Researcher: The target is a four helix bundle protein from Chitinophagaceae: MVQQIRRAALSVKLNLAEGASRKSSIERSRYLEIARGSVIEIDAALETAVDLHYLNAGELNNTGILLNRCFAMLSKMIDSK

The starting binder is a nanobody, numbered sequentially along its chain: QVQLQESGGGLVQAGGSLRLSCAASGSTSSIDHTGWYRQAPGKQRELLASISKGGITSYADSVKDRFTISRDNAKNTVYLQINSLKPEDTAVYYCNSLENLDDGTVADYWGQGTQVTVSS

In silico complex, binder last:
Amino acid sequence: MVQQIRRAALSVKLNLAEGASRKSSIERSRYLEIARGSVIEIDAALETAVDLHYLNAGELNNTGILLNRCFAMLSKMIDSK
Amino acid sequence: QVQLQESGGGLVQAGGSLRLSCAASGSTSSIDHTGWYRQAPGKQRELLASISKGGITSYADSVKDRFTISRDNAKNTVYLQINSLKPEDTAVYYCNSLENLDDGTVADYWGQGTQVTVSS
Repeated sequence: MVQQIRRAALSVKLNLAEGASRKSSIERSRYLEIARGSVIEIDAALETAVDLHYLNAGELNNTGILLNRCFAMLSKMIDSK
Repeated sequence: QVQLQESGGGLVQAGGSLRLSCAASGSTSSIDHTGWYRQAPGKQRELLASISKGGITSYADSVKDRFTISRDNAKNTVYLQINSLKPEDTAVYYCNSLENLDDGTVADYWGQGTQVTVSS
């Protein structure tokens, strides 16, 4: 659970950096899509942690807002040419 | 490790079509994207089309109406249908896959390429 979240969080950062280094928009989109998938992984792992009572849902309210904003920003970056 | 093998290239007249194949072998379960590049002599390699593991496709504007990428999961094979071919499409076509690794980094895998030659 924690290792899955750590890997996914690092993947967001590394794939944003990798995409920023690419010259073509279609090439950048490949890495940005990987980053967006990693945001979904974090969200799913946190939901599971709440379901298993490792966390309560109130503790994650701000984190959930930030994850939704990251997803939306990545989606806009992927769609913009 | 992932190995990629392209096939389906050859000589074709302008206006013709080819279907290129990229067969993947090895540990393919972590492949996140597969795409097709081409490189003409004296030119930089360019990404033409990409397909995600979820089936989302993307195309370079220069080929969007003529090229179609698809996947057959049963064969671990990604195809590029290239239609209405022009002499300027003459290039070596390369398959490329991105694997999402356990440390959060991405590995690139490349095939050896298949030649497409379009005569007028």

Modeller: All structures and outcomes here are computed rather than measured.

Researcher: Binder Ser50 in CDR2 hydrogen-bonds to target Arg30, Ser58 rests on target Ile26, and Asn100 in CDR3 grazes target Ser11 and Ile34. What is your estimate for serine 50 to glutamate, serine 58 to asparagine and asparagine 100 to phenylalanine?

Modeller: Binding weakens, by this estimate. No reliable pose emerges, and the three mutations cannot be separated. The starting design remains the baseline.

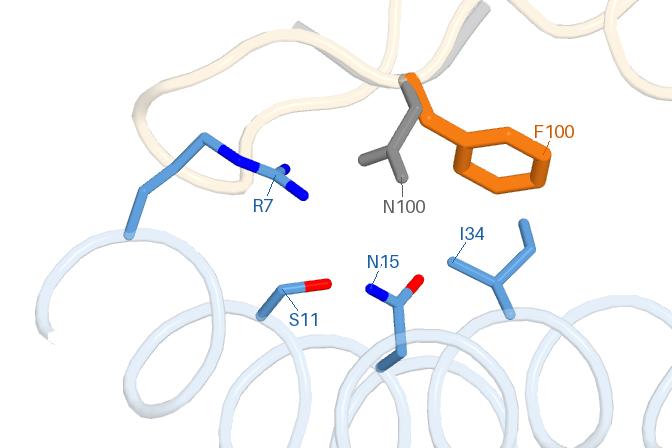
Asparagine 100 to phenylalanine, overlaid on the earlier pose, with the old side chain gray, the new orange, and target Arg7, Ser11, Asn15 and Ile34 blue. Each close-up shows one of several predicted models, with close polar atoms joined by dashes; some don't hold up in repeat predictions, and the text doesn't count them.

Researcher: Binder His33 in CDR1 touches target Arg30 and hydrogen-bonds to target Glu33. What is the expected effect of histidine 33 to leucine, serine 58 to phenylalanine and asparagine 100 to leucine?

Modeller: They are expected to diminish binding, and the pose is uncertain. Leucine cannot make histidine's side-chain hydrogen bond, but any of the three could be responsible.

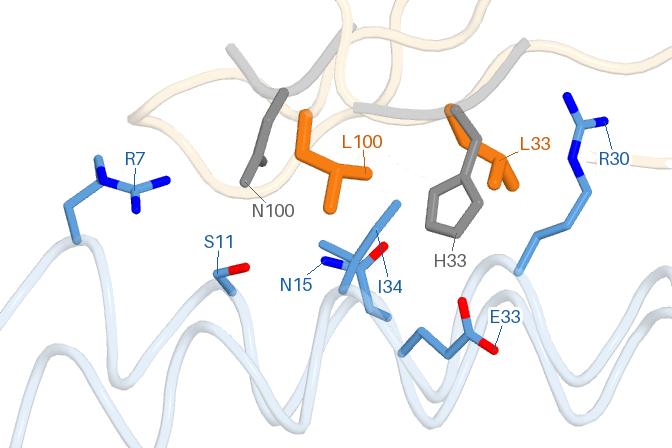
Asparagine 100 to leucine and histidine 33 to leucine, overlaid on the earlier pose near target Arg7, Ser11, Arg30 and Glu33.

Researcher: Would ordering just serine 58 to asparagine and asparagine 100 to leucine give me a better binder?

Modeller: Yes, a better binder is predicted, and it becomes the baseline. Asn58 keeps the contact with target Ile26, while Leu100 lies against target Arg7 and Ser11, plausibly covering the arginine's hydrocarbon stem. Binder His33 gives up its bond to target Glu33 and makes a backbone hydrogen bond to target Arg30.

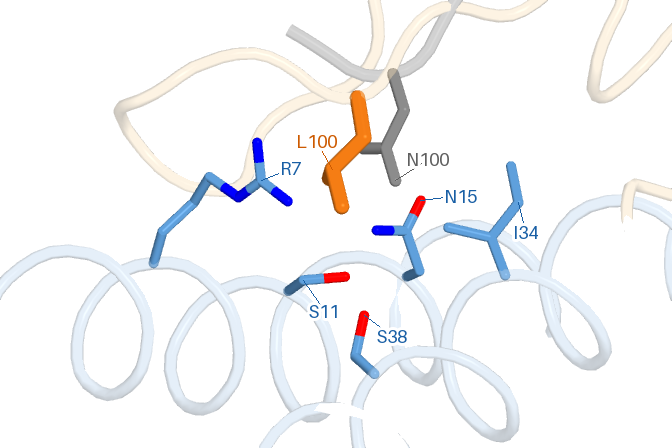
Asparagine 100 to leucine, beside target Arg7, Ser11 and Ile34.

Researcher: Binder Ile56 in CDR2 now leans on target Glu33, and Gly104 in CDR3 has a backbone hydrogen bond to target Asn15. How do you estimate isoleucine 56 to serine with glycine 104 to serine?

Modeller: Binding weakens greatly, by this estimate, with no dependable pose. Glycine permits backbone shapes that other residues resist, which may matter, but this pair doesn't isolate it.

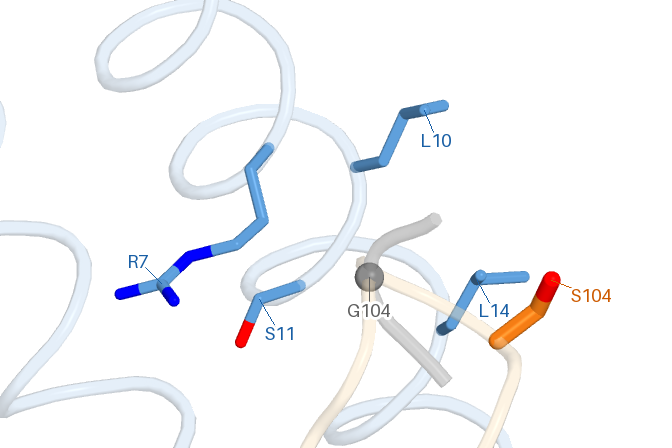
Glycine 104 to serine, overlaid on the earlier pose near target Arg7, Leu10, Ser11 and Leu14.

Researcher: Besides its bond to target Arg30, binder His33 touches target Ile34. What should I expect from histidine 33 to leucine alone?

Modeller: Expect much diminished binding. The variant finds no convincing pose. A hydrophobic residue might seem suited to target Ile34, so leucine's shape may be the difficulty.

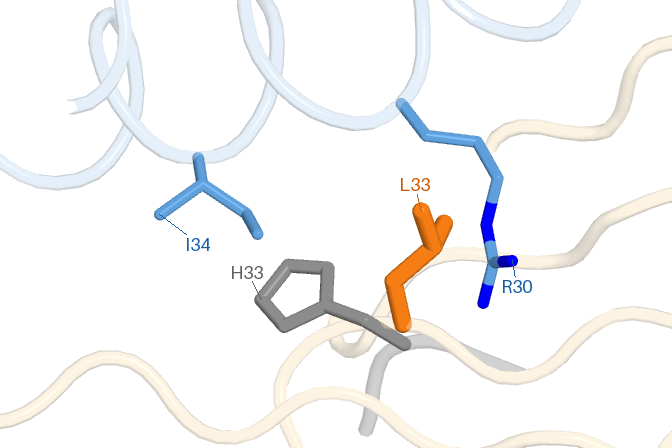
Histidine 33 to leucine, overlaid on the earlier pose beside target Arg30 and Ile34.

Researcher: Binder Ser50 sits against target Arg30, and Val106 in CDR3 against target Ile34. Would serine 50 to asparagine with valine 106 to tyrosine give me a better binder?

Modeller: No, a far worse one is predicted, without a trustworthy pose. Tyrosine may be too bulky for valine's place, though neither mutation is isolated.

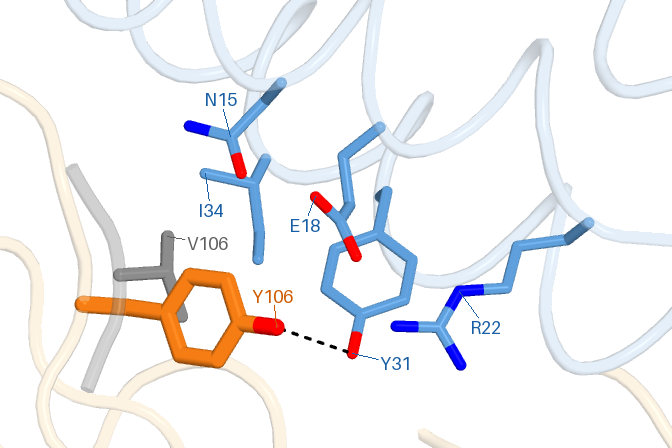
Valine 106 to tyrosine, near target Asn15, Tyr31 and Ile34.

Researcher: Binder Gly54 in CDR2 has no steady contact, and Ile56 still touches target Glu33. What is your estimate for serine 50 to asparagine, glycine 54 to tyrosine and isoleucine 56 to serine?

Modeller: Binding strengthens, by this estimate, and all three carry forward. Asn50 hydrogen-bonds to target Ser29, Tyr54 covers target Gly37 and Ile40, and Ser56 hydrogen-bonds to target Glu33 and Arg36. Binder Asn58 moves from target Ile26 to Ser29 and Glu33, and binder Lys53 gains a salt bridge to target Glu41. The group probably works by matching polar residues to a charged stretch and laying a ring where the target's glycine leaves room.

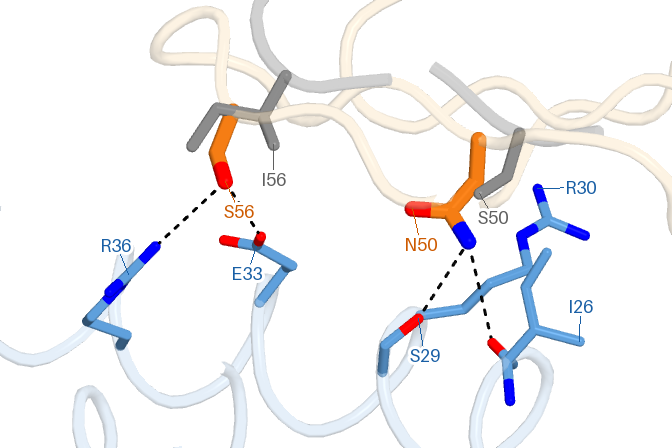
Serine 50 to asparagine and isoleucine 56 to serine, beside target Ser29, Arg30, Glu33 and Arg36.

Researcher: Binder Ser52 in CDR2 rests on target Glu33. What is the expected effect of serine 52 to lysine?

Modeller: It is expected to diminish binding sharply. Lys52 forms a salt bridge with that glutamate, but the pose shifts, and binder His33, Asn50 and Lys53 lose their bonds to target Arg30, Ser29 and Glu41. Accommodating the long side chain apparently costs more than the charge pair returns.

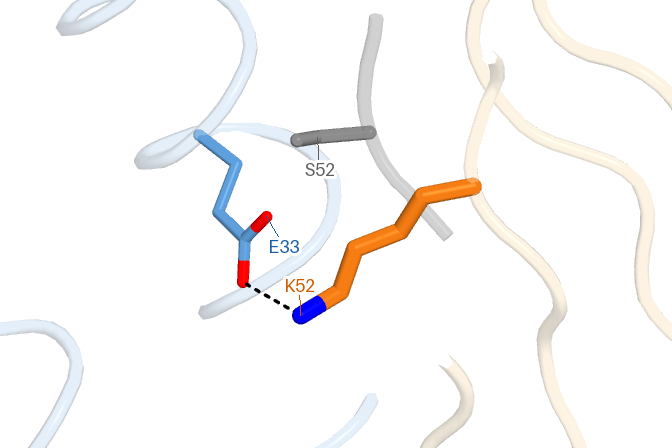
Serine 52 to lysine, beside target Glu33.

Researcher: Binder Gly104 still bonds to target Asn15 through its backbone. Would glycine 104 to serine alone be an improvement?

Modeller: No, it is predicted to be much worse. Ser104 hydrogen-bonds to the backbone of target Arg7 and touches target Leu10 and Ser11. However, the binder shifts, losing the His33 and Asn50 hydrogen bonds and the Ser52 contact. Even a small side chain here seems to displace distant loops.

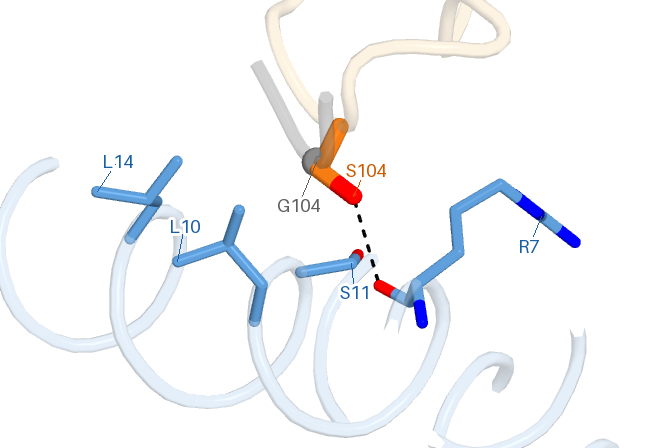
Glycine 104 to serine, near target Arg7, Leu10, Ser11 and Leu14.

Researcher: Binder Asp32 in CDR1 has no steady partner, while His33 contacts target Arg30 and Ile34. How do you estimate aspartate 32 to asparagine with histidine 33 to valine?

Modeller: Binding strengthens, by this estimate, giving a new baseline. Both new residues nestle against target Ile34, although binder Lys53 loses its salt bridge. Compact valine may fit where leucine does not, and removing a negative charge near target Glu33 and Glu41 may help. The credit belongs to the pair.

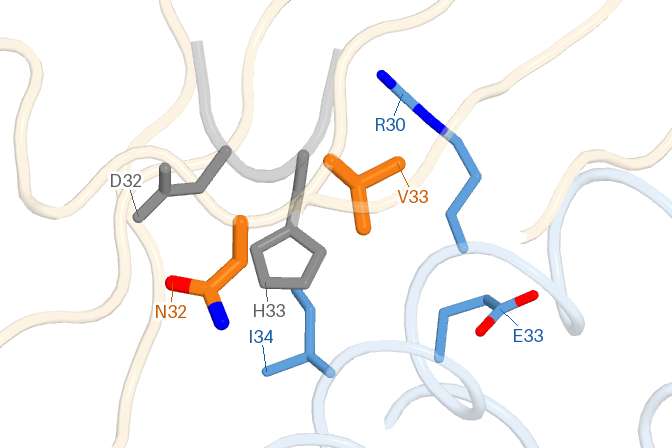
Histidine 33 to valine and aspartate 32 to asparagine, beside target Arg30, Glu33 and Ile34.

Researcher: Binder Leu100 touches target Ser11, and Gly104 keeps its bond to target Asn15. What should I expect from leucine 100 to aspartate with glycine 104 to methionine?

Modeller: Expect greatly diminished binding. Asp100 gains a salt bridge to target Arg7 and a hydrogen bond to target Ser11, and Met104 reaches target Arg7, Leu10 and Leu14. Binder Val33 loses target Ile34. The new contacts look favorable and don't explain the drop, though replacing the glycine is already suspect.

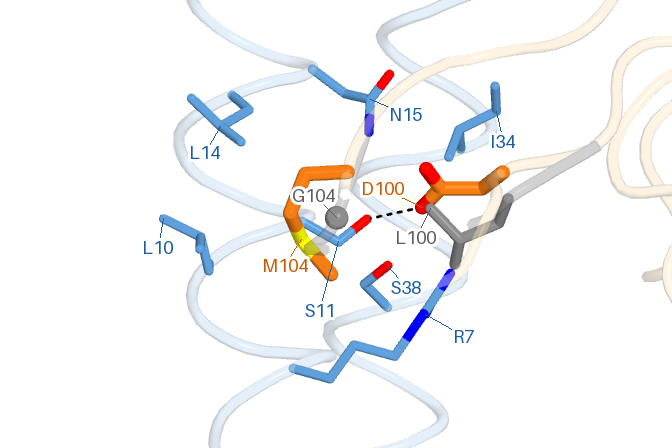
Leucine 100 to aspartate and glycine 104 to methionine, near target Arg7, Leu10, Ser11 and Leu14.

Researcher: Binder Tyr54 covers target Gly37 and Ile40, and Asn58 touches target Ser29 and bonds to Glu33. Would tyrosine 54 to glycine with asparagine 58 to leucine give me a better binder?

Modeller: No, the prediction is far worse, with no settled pose. Removing both a packing ring and a hydrogen-bonding group is a likely cause, though their shares are unknown.

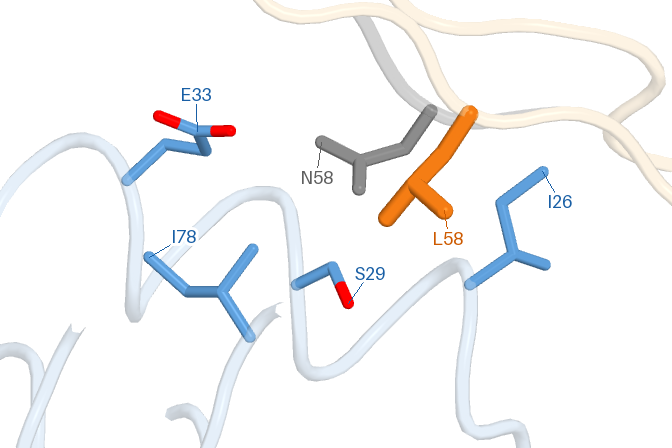
Asparagine 58 to leucine, near target Ile26, Ser29 and Glu33.

Researcher: Binder Ile31 in CDR1 makes no lasting contact. What is your estimate for isoleucine 31 to valine?

Modeller: Binding strengthens, by this estimate, and this becomes the baseline. Val31 fits against target Ile34, Gly37 and Glu41, and binder Ser30 gains hydrogen bonds to target Arg7 and Glu41. Binder Asn32 loses target Ile34, and Gly104 its bond to target Asn15. Having one carbon fewer probably lets CDR1 settle closer.

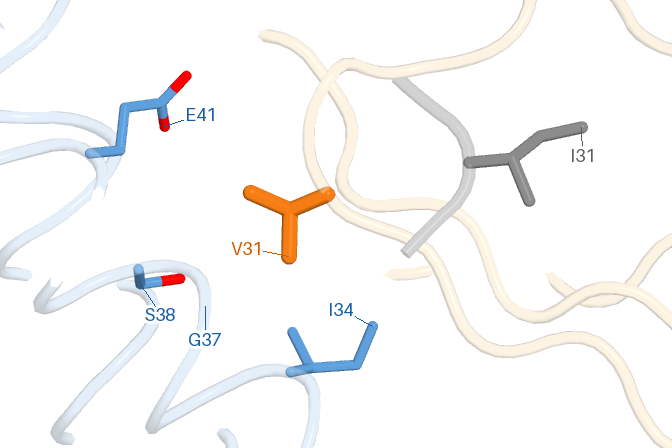
Isoleucine 31 to valine, with the old binder overlaid on the new pose, beside target Ile34, Gly37, Ser38 and Glu41.

Researcher: Binder Val33 now touches target Glu33 and Ile34, and Leu100 target Arg7 and Ser11. What is the expected effect of valine 33 to tryptophan with leucine 100 to tryptophan?

Modeller: They are expected to diminish binding severely, and no credible pose appears. Either large ring could crowd a close-fitting surface.

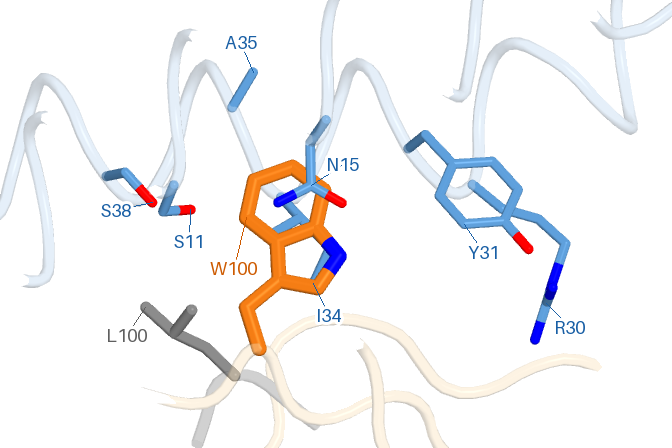
Leucine 100 to tryptophan, overlaid on the earlier pose near target Ser11, Asn15, Tyr31 and Ile34.

Researcher: Binder Gly104 now only brushes target Arg7, Ser11, Leu14 and Asn15. Would leucine 100 to tyrosine with glycine 104 to alanine be an improvement?

Modeller: No, a much worse binder is predicted, and its placement is uncertain. Both mutations add bulk beside the same helix, and either may disturb CDR3.

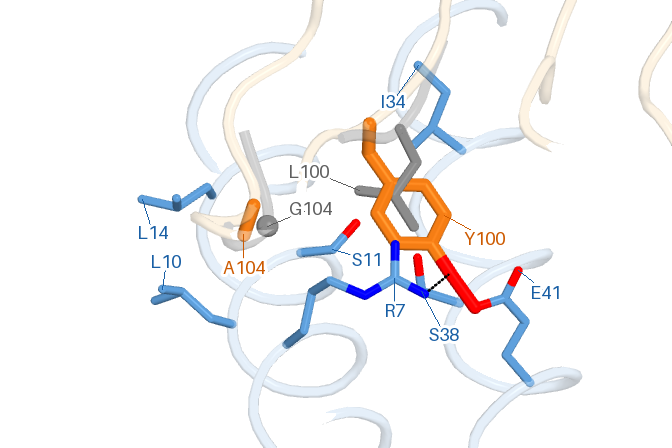
Leucine 100 to tyrosine and glycine 104 to alanine, near target Arg7, Ser11, Leu14 and Ile34.

Researcher: Binder Thr105 in CDR3 skims target Leu14, and Val33 keeps its contacts. How do you estimate valine 33 to asparagine with threonine 105 to lysine?

Modeller: Binding weakens greatly, by this estimate. Asn33 touches target Ile34 and makes a backbone hydrogen bond to target Arg30, while Lys105 stays marginal. Despite gains elsewhere, binder Ser30 loses both hydrogen bonds and Val31 loses target Ile34. That suggests CDR1 is unseated, by either mutation or both.

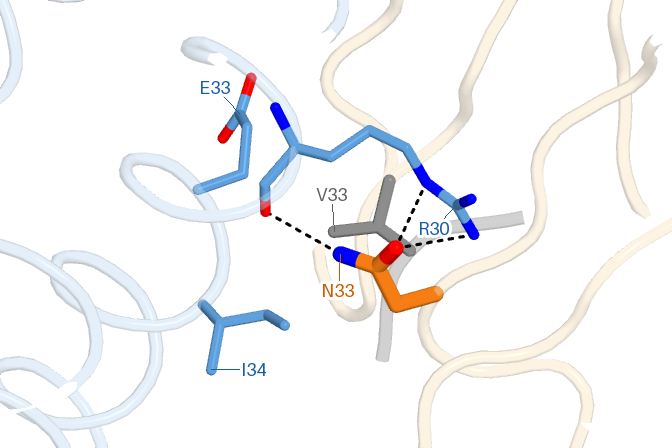
Valine 33 to asparagine, beside target Arg30, Glu33 and Ile34.

Researcher: Binder Ser52 still touches target Glu33, and Leu101 in CDR3 hardly reaches target Arg7. What should I expect from serine 52 to tryptophan with leucine 101 to valine?

Modeller: Expect far weaker binding, with no reliable pose. Crowding at 52 would agree with the lysine result, although Val101 may contribute.

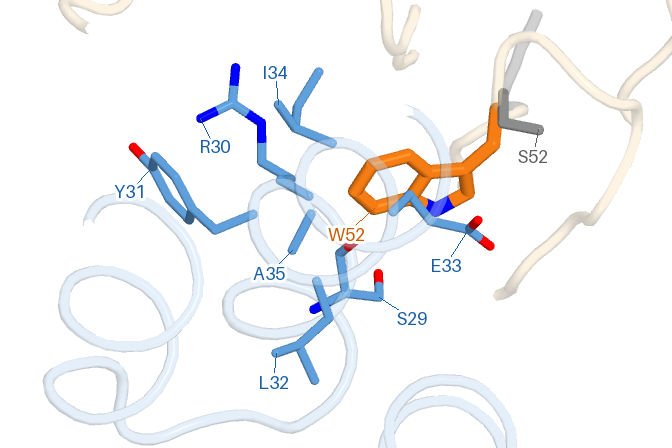
Serine 52 to tryptophan, overlaid on the earlier pose near target Ser29, Arg30, Glu33 and Ile34.

Researcher: Binder Ser56 hydrogen-bonds to target Glu33 and Arg36, and Gly104 remains in light contact. Would serine 56 to lysine with glycine 104 to lysine give me a better binder?

Modeller: No, a far worse one is predicted. Lys56 forms a salt bridge with target Asp79, and Lys104 with target Glu41. But the Ser56 hydrogen bonds go, binder Ser30 and Leu100 lose target Arg7, and Tyr54 loses target Gly37. The long side chains seem to find partners at the expense of the existing fit.

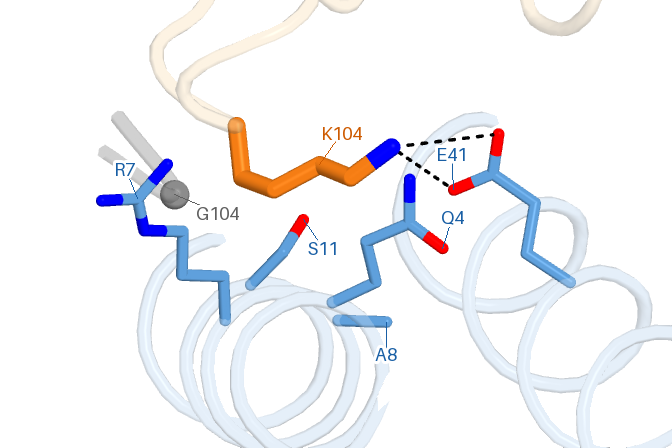
Glycine 104 to lysine, near target Arg7, Ser11 and Glu41.

Researcher: Which design is best overall?

Modeller: The baseline reached with isoleucine 31 to valine, predicted to bind far better than the start, with a confidently modelled interface: QVQLQESGGGLVQAGGSLRLSCAASGSTSSVNVTGWYRQAPGKQRELLANISKYGSTNYADSVKDRFTISRDNAKNTVYLQINSLKPEDTAVYYCNSLELLDDGTVADYWGQGTQVTVSS

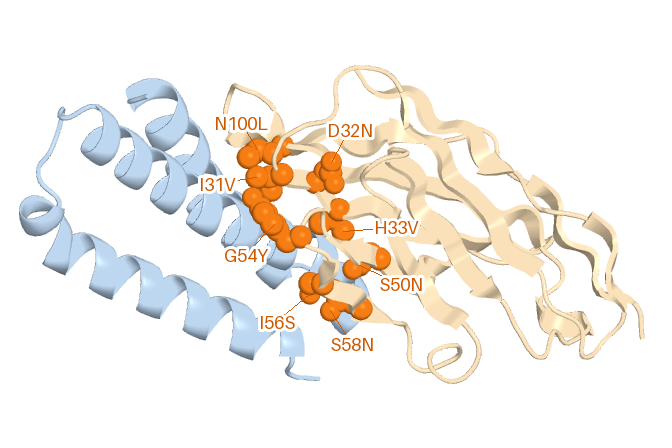
The final complex, with the target pale blue, the binder pale orange, and side chains that differ from the start as orange spheres.

Researcher: What does this target want from a binder?

Modeller: The predictions favor compact hydrophobic residues around target Ile34: binder Val31 and Val33, joined by Leu98. They favor Tyr54 over target Gly37 and Ile40, and Leu100 against target Arg7 and Ser11. Short polar residues suit the rest, with binder Asn50, Ser56 and Asn58 bonding to target Ser29, Glu33 and Arg36, and binder Ser30 bridging target Arg7 and Glu41. Several of these arrived together, so their individual worth is uncertain.

Unchanged binder residues also carry the modelled interface. Tyr37, Leu47, Asn96 and Asp108 surround target Arg30, while Asp102 and Asp61 pair with target Arg7 and Lys81.

The predictions favor keeping glycine at binder position 104 and a small residue at 52, and avoiding leucine at 33. Aromatics at 100 fare poorly too, though only in combinations. They disfavor adding a salt bridge when the established contacts must move to make room.